The starting design is a 123-residue nanobody (VHH) that sits against a DUF7126 family protein, at a site where helices near the target's C-terminus meet its strands.

Target sequence: FERFCNVVGVTPDNVTEALEERGADVAHADGTANRPALEEAGIVDADLLVVTDAGLATAITVANDLNPDLRVVIYAHDSVPEAFKGQAGHIIDPELLGSETLAEELV

Starting nanobody: QVQLQESGGGLVQPGGSLRLSCAASGDIFIIVSAGWYRQAPGHQRELVAVKGLLFREDYTESVKGRFTISRDNARKMVYLQMNSLKPEDTAVYYCNARIILPGDYGGPPDNYWGQGTQVTVSS

This is the structural model for those sequences.
């Protein structure tokens, strides 16, 4: 539990496998990644939030309210609205950095 | 074409300080992680410190609290501040960087090594 990386993902994809291969425990927020979905995925106790759909970047605001110590990465192709760029710790383009390399740097 | 060049090594008394620098040159897309390894005679090269692109910053146990790694990404520099040096820290220190070159986007990084700089802690 102490060194275990608890990750909540918004939108399941191949980054999940890369994180799990490195020992992370990954849960996913369903649907629109609203407050109940984030709570059910375990965001309150999570170390990291990965958002893979820029259209769901509003989940970051809710997640930060529920867990102020949360580390946030956006891993998405699409532009992120300017209002959310300051709330994410890092914004990574999957075309430039692959999911396996990303997982190495997160876990 | 990519080259790593260390500097800042030397002879220092126990309790002293040194600052190692590593300059990365060449056509680099991104330095994914960079760090310092050291090798004493008769020993295998060991990790000293590594700093990643995102959140990662790790130290070998024997240097925690005494050594600090930092990066200047704009200048492509990596530093190791070494305080409270001990004779056991005597080694050749090597800069390592995991680098993605332009045109290799999305692929895995490759390892690059410097030539090493000698640190000697002795009375």
């Amino acid at each position: 539990f102490e060194r275990f990386c608890n990750v909540v993902g918004v939108t399941p994809d191949n980054v999940t496998e890369a994180l799990e291969e490195r020992g992370a425990d990954v849960a996913h927020a369903d649907g629109t990644a609203n407050r109940p979905a984030l709570e059910e995925a375990g965001i309150v106790d999570a170390d990291l939030l990965v958002v893979t759909d820029a259209g769901l970047a509003t989940a970051i605001t809710v997640a930060n309210d529920l867990n102020p110590d949360l580390r946030v990465v956006i891993y998405a192709h699409d532009s992120v609205p300017e209002a959310f760029k300051g709330q994410a710790g890092h914004i990574i383009d999957p075309e430039l950095l692959g999911s396996e390399t990303l997982a190495e740097e997160l876990v | 074409q990519v080259q790593l060049q260390e500097s800042g090594g030397g002879l220092v008394q126990p309790g002293g300080s040194l600052r190692l620098s590593c300059a990365a040159s060449g056509d680099i897309f991104i330095i994914v992680s960079a760090g310092w390894y050291r090798q004493a005679p008769g020993h295998q090269r060991e990790l000293v410190a590594v700093k990643g692109l995102l959140f990662r910053e790790d130290y070998t146990e024997s240097v925690k609290g005494r050594f600090t790694i930092s990066r200047d990404n704009a200048r492509k520099m990596v530093y190791l501040q070494m305080n409270s040096l001990k004779p056991e820290d005597t080694a050749v220190y090597y800069c390592n960087a995991r680098i993605i070159l332009p045109g290799d986007y999305g692929g895995p990084p490759d390892n690059y090594w410097g030539q090493g700089t000698q640190v000697t802690v002795s009375s």

Residues are numbered sequentially along each chain, not by an antibody scheme. However plausible, the structures and binding effects described here are computed rather than measured.

In CDR2, the binder's L54 rests on target H90, I92 and L106, and F55 lies against target R71, V73, H90 and L106, while the backbone of L53 hydrogen bonds to target E105. In CDR1, F29 meets target L96, and V32 meets target T101 and E105. In CDR3, R98 forms salt bridges with target E104 and E105, Y105 leans on target L96, and G106 makes a backbone-to-backbone hydrogen bond with the same leucine. Each trial mutates the best binder so far, called the template.

## Trial 1: F55L/Y105W

Carrying F55L/Y105W, the binder is predicted to attach far less firmly than the template. The variant cannot be placed reliably, so its contacts are unknown. Leucine may cover less of the target surface around V73 and H90, and tryptophan may be too bulky beside target L96, but the two effects cannot be separated.

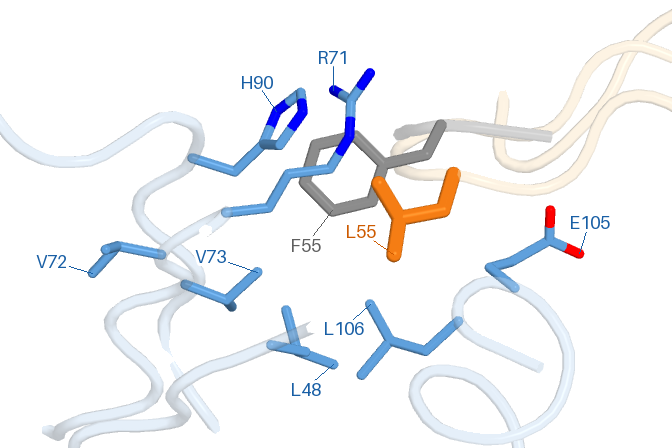
F55L near target R71, V73, H90 and L106, with the old side chain in gray, the new one in orange and target residues in blue. In every panel, a dashed line is a polar contact in that particular model; the description keeps to bonds found in a majority of the models.

## Trial 2: P109D

In silico, the affinity of the P109D variant declines sharply relative to the template. P109, in CDR3, only grazes target T101, and the variant has no dependable pose. So small a contact hardly explains the loss. Proline may shape the loop, or aspartate may be repelled by the acidic target helix.

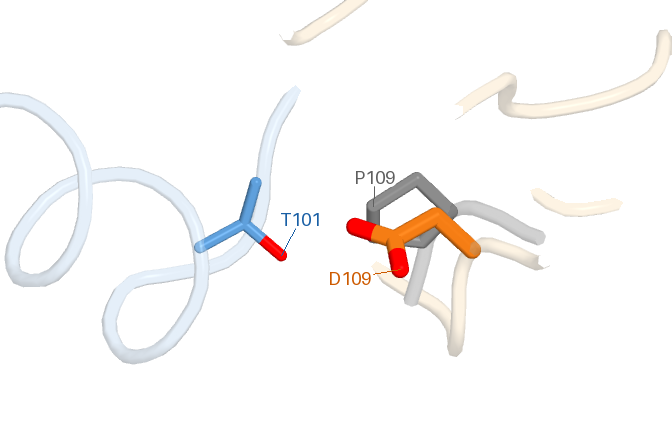
P109D beside target T101.

## Trial 3: L54S/R98K

The computed verdict on L54S/R98K is weaker binding. No trustworthy arrangement of the complex emerges. Serine presumably gives up leucine's hydrophobic contact with target H90, I92 and L106, while lysine may span target E104 and E105 less well than arginine. Either mutation could be responsible.

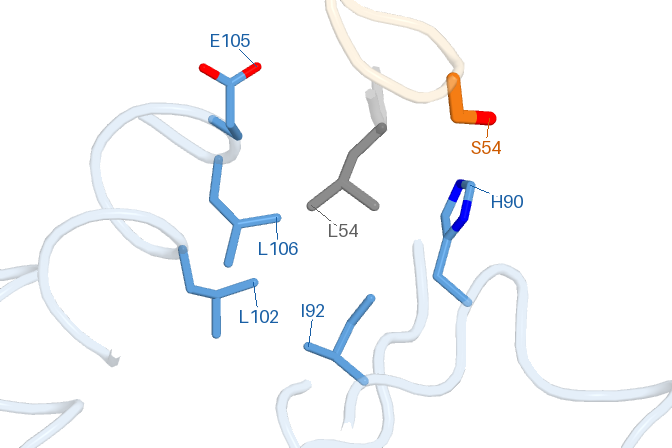
L54S, with the variant laid onto the template's pose, near target H90, I92 and L106.

## Trial 4: G106E

For G106E, predicted binding shows a large loss relative to the template. Glycine's backbone pairs with that of target L96, whereas the variant's position is uncertain. A negative charge close to target E95 is a plausible cause.

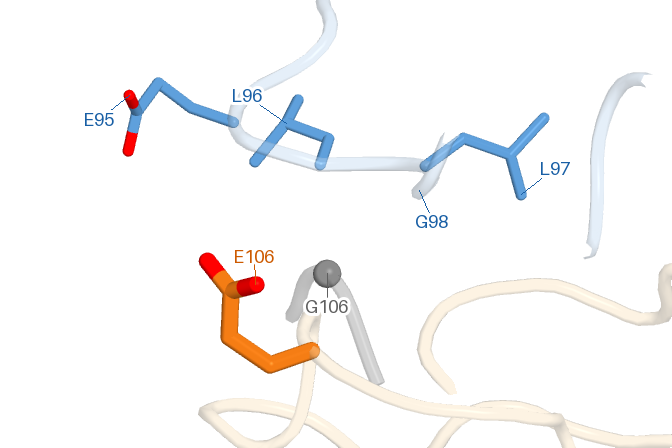
G106E, with the variant superimposed on the template's pose, beside target E95, L96, L97 and G98.

## Trial 5: P109E

With P109E, the binder is expected to hold the target much less firmly. As with aspartate, proline's light contact with target T101 gives way to an unresolved complex. The longer acid is no remedy, which fits either charge repulsion or a need for proline itself.

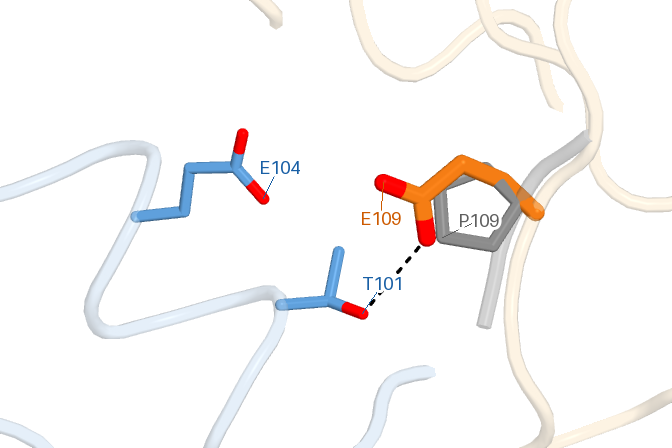
P109E near target T101 and E104.

## Trial 6: L53Q

The modelled affinity of L53Q falls below that of the template. The backbone hydrogen bond from this CDR2 position to target E105 survives, but binder R98 loses its salt bridge to that glutamate. A polar side chain here may disturb the neighbouring interactions.

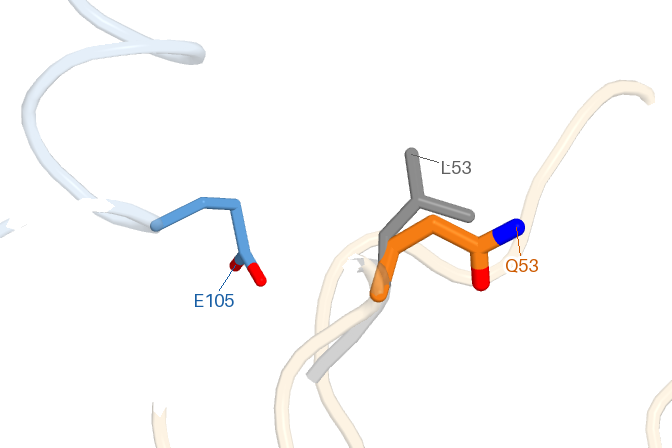
L53Q beside target E105.

## Trial 7: S33G/G106N

For S33G/G106N, the prediction is that binding worsens. In CDR1, position 33 loses its faint contact with target E105. In CDR3, N106 merely brushes target G98, and the backbone bond to target L96 is gone. Losing that bond with little in return may matter, although glycine could also loosen CDR1.

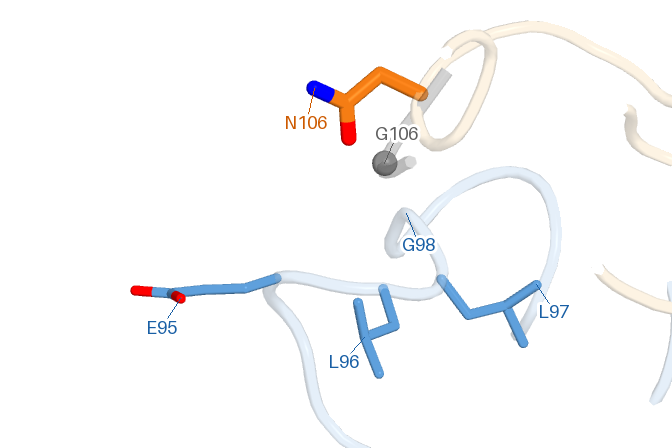
G106N alongside target E95, L96, L97 and G98.

## Trial 8: L53M

L53M yields a gain in computed binding over the template. The backbone hydrogen bond to target E105 is no longer seen, and methionine instead settles against target L97. Its flexible, nonpolar chain seems to reach a hydrophobic surface that suits neither branched leucine nor polar glutamine as well. L53M is carried forward.

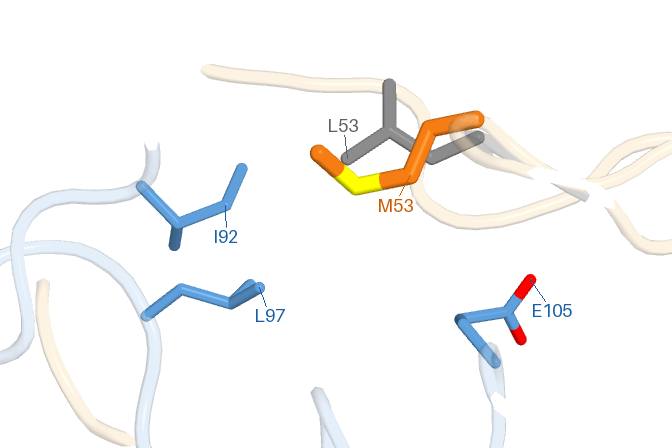
L53M among target I92, L97 and E105.

## Trial 9: S33R/Y105P

Carrying S33R/Y105P, the binder is predicted to attach more firmly. Where serine scarcely reached target E105, R33 lies along it and forms salt bridges with both E104 and E105. P105 gives up tyrosine's packing against target L96 and only skims E95 and L96.

The surroundings also adjust. Binder R56 and R98 lose their salt bridges to target E105, but R56 gains a hydrogen bond to the backbone of target E104. Binder L54 adds a backbone hydrogen bond to target H90, and F55 reaches target G89. Charge pairing by R33 is an attractive explanation, though neither mutation is tested alone. Both enter the template.

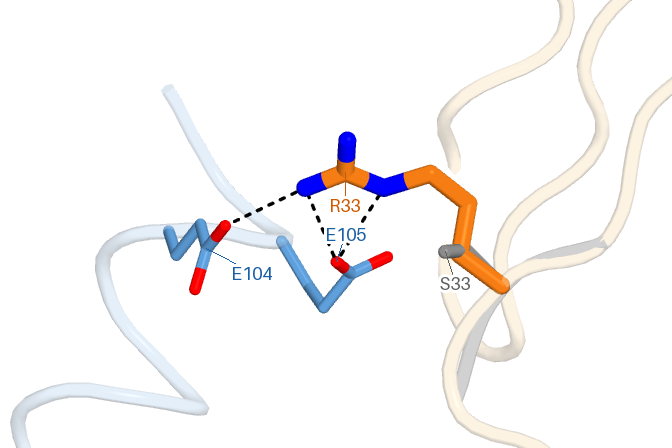
S33R beside target E104 and E105.

## Trial 10: G52R/F55L

In silico, affinity drops steeply with G52R/F55L. In the template, G52 of CDR2 lies at the edge of contact with target E105, and F55 covers target R71, V73, G89, H90 and L106. The variant cannot be positioned with confidence. Crowding at position 52, a poorer fit at position 55, or both may be at work.

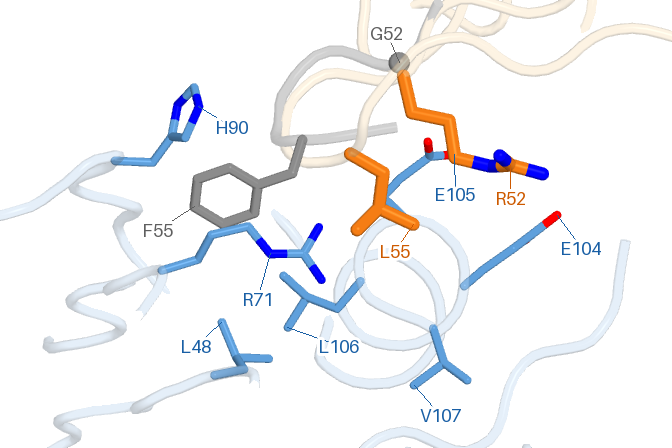
F55L and G52R with target L48, R71, H90, E104, E105 and L106.

## Trial 11: G106R

The computed verdict on G106R is improved binding. Glycine's backbone bond to target L96 is replaced by a hydrogen bond to the backbone of target P94 and by packing against E95. Binder P105 now rests on target L96, although R56 loses a hydrogen bond to the backbone of target V107.

The position evidently has room for a side chain, so the earlier result with glutamate probably reflects charge more than size. A long, positive residue should suit the surroundings of target E95, even though no salt bridge is seen. G106R joins the template.

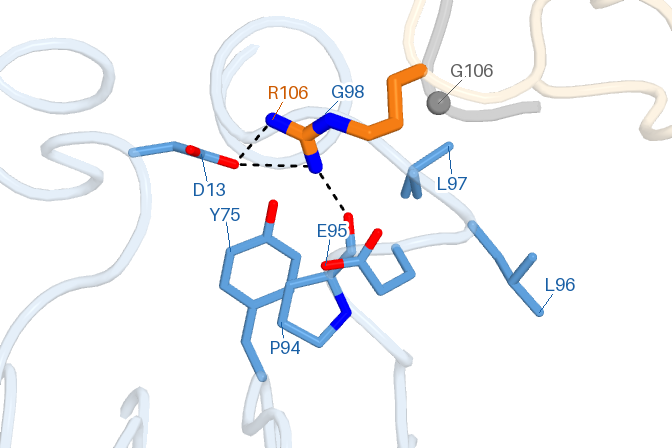
G106R near target D13, Y75, P94, E95 and L96.

## Trial 12: I30V

For I30V, predicted binding is roughly at parity with the template. This CDR1 isoleucine has only marginal contact with target L96 and L97, and valine makes none that persists. Binder P109 also loses its packing against target T101, apparently at little cost. The template keeps I30.

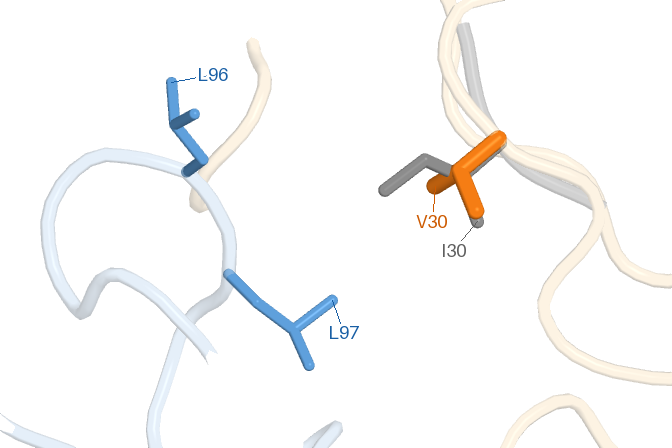
I30V near target L96 and L97.

## Trial 13: R106Y

With R106Y, the binder is expected to attach less firmly. Tyrosine still lies against target E95 and hydrogen bonds to the backbone of P94, and it adds a bond to the backbone of E95. These contacts do not explain the decline, which may come from removing a positive charge near an acidic surface.

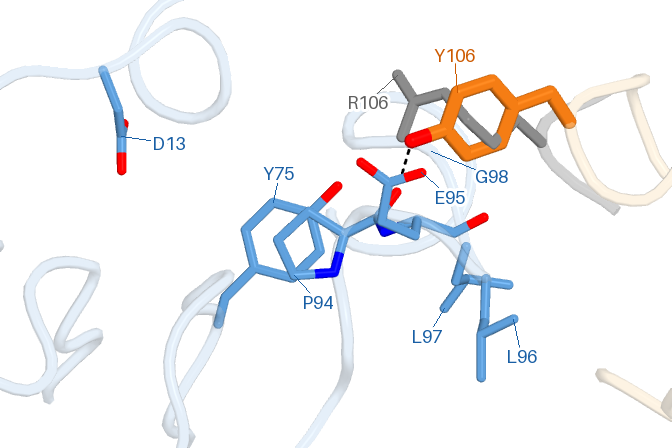
R106Y near target D13, Y75, P94, E95 and L96.

## Trial 14: F55L/R106K

The modelled affinity of F55L/R106K falls far below that of the template. Leucine retains phenylalanine's contacts with target L48, R71 and L106 but loses V73, G89 and H90. Lysine stays against target E95 without bonding to the backbone of P94. A new contact between binder L54 and target L102 does not appear to compensate. Every variant containing F55L fares much worse, which suggests that the ring matters, but each also carries another mutation.

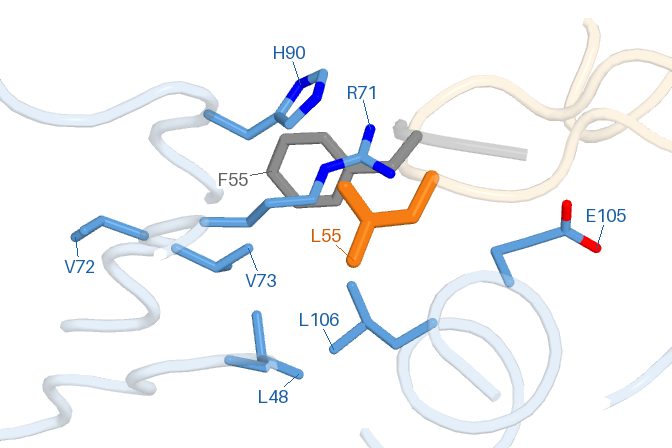
F55L among target L48, R71, V73, H90 and L106.

## Trial 15: V32E

For V32E, the prediction is that binding worsens greatly. Glutamate keeps valine's contacts with target T101 and E105, but brings a negative charge close to that of E105. Binder R33 also stops packing against target E105, and P105 against target L96. Repulsion between the acids is the likely cause.

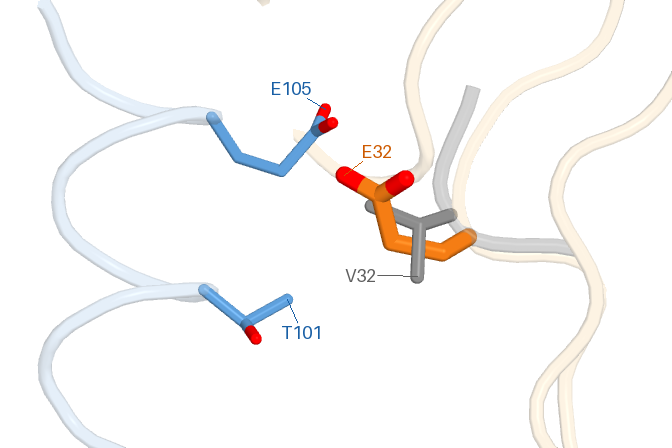
V32E beside target T101 and E105.

## Trial 16: G52R

G52R alone produces a large loss in computed binding. Whereas glycine hardly meets target E105, arginine hydrogen bonds to the backbone of target E104. However, binder M53 leaves target L97, and L54 loses both its backbone bond to target H90 and its contact with I92. The bulky residue seems to displace CDR2 from its hydrophobic seat, at a cost the new bond cannot repay.

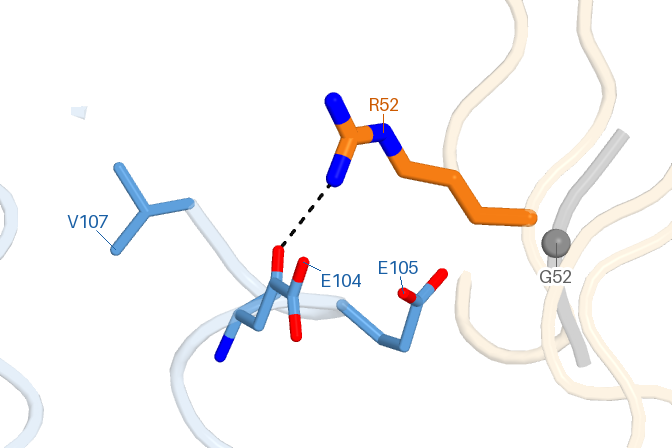
G52R near target E104, E105 and V107.

## Trial 17: P109Y

Carrying P109Y, the binder is predicted to attach far less firmly. Proline sits against target T101 in this template, while tyrosine finds no lasting contact, and binder R106 loses its packing against target E95. Since a neutral replacement also fares badly, charge alone cannot account for the results at this position. Proline's constraint on the shape of CDR3 is a more consistent explanation.

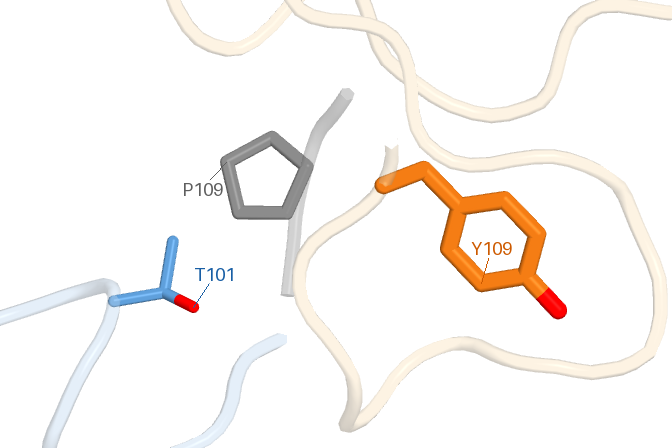
P109Y beside target T101.

## The final design and what the target favors

The best design carries S33R/L53M/Y105P/G106R. Its interface is modelled with confidence, and its predicted binding is far better than that of the starting nanobody.

Final nanobody: QVQLQESGGGLVQPGGSLRLSCAASGDIFIIVRAGWYRQAPGHQRELVAVKGMLFREDYTESVKGRFTISRDNARKMVYLQMNSLKPEDTAVYYCNARIILPGDPRGPPDNYWGQGTQVTVSS

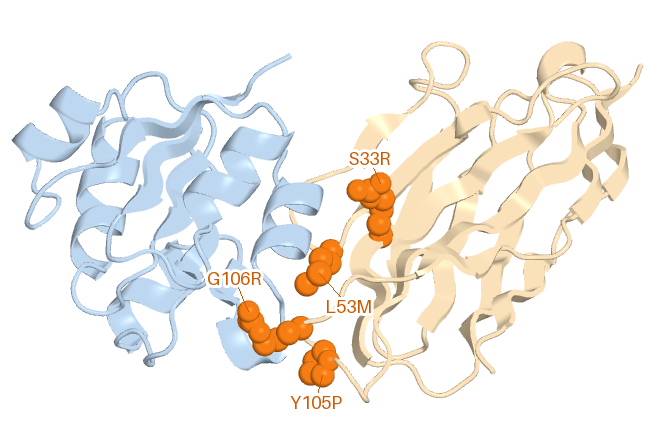
The whole final complex, with the target in pale blue, the binder in pale orange and side chains that differ from the start as orange spheres.

The predictions favor a hydrophobic CDR2: methionine at position 53 to reach target L97, leucine at 54 against target H90, I92 and L106, and phenylalanine at 55 across target L48, R71, V73, G89, H90 and L106. The evidence for positions 54 and 55 comes from their contacts and from paired mutations only. Nonpolar contact continues with binder F29 and P105 on target L96, and V32 on target T101 and E105.

Around this core, the predictions favor well-placed arginines. Binder R33 pairs with target E104 and E105, R98 pairs with E104, and R56 bonds to the backbone of E104. At binder position 106, arginine engages target P94 and E95 and is preferred to glycine or tyrosine.

Positive charge does not help everywhere, since binder position 52 does much better as glycine than as arginine. The predictions also favor keeping proline at 109, avoiding acidic residues at 32 and 106, and keeping polar side chains away from 53 and probably 54.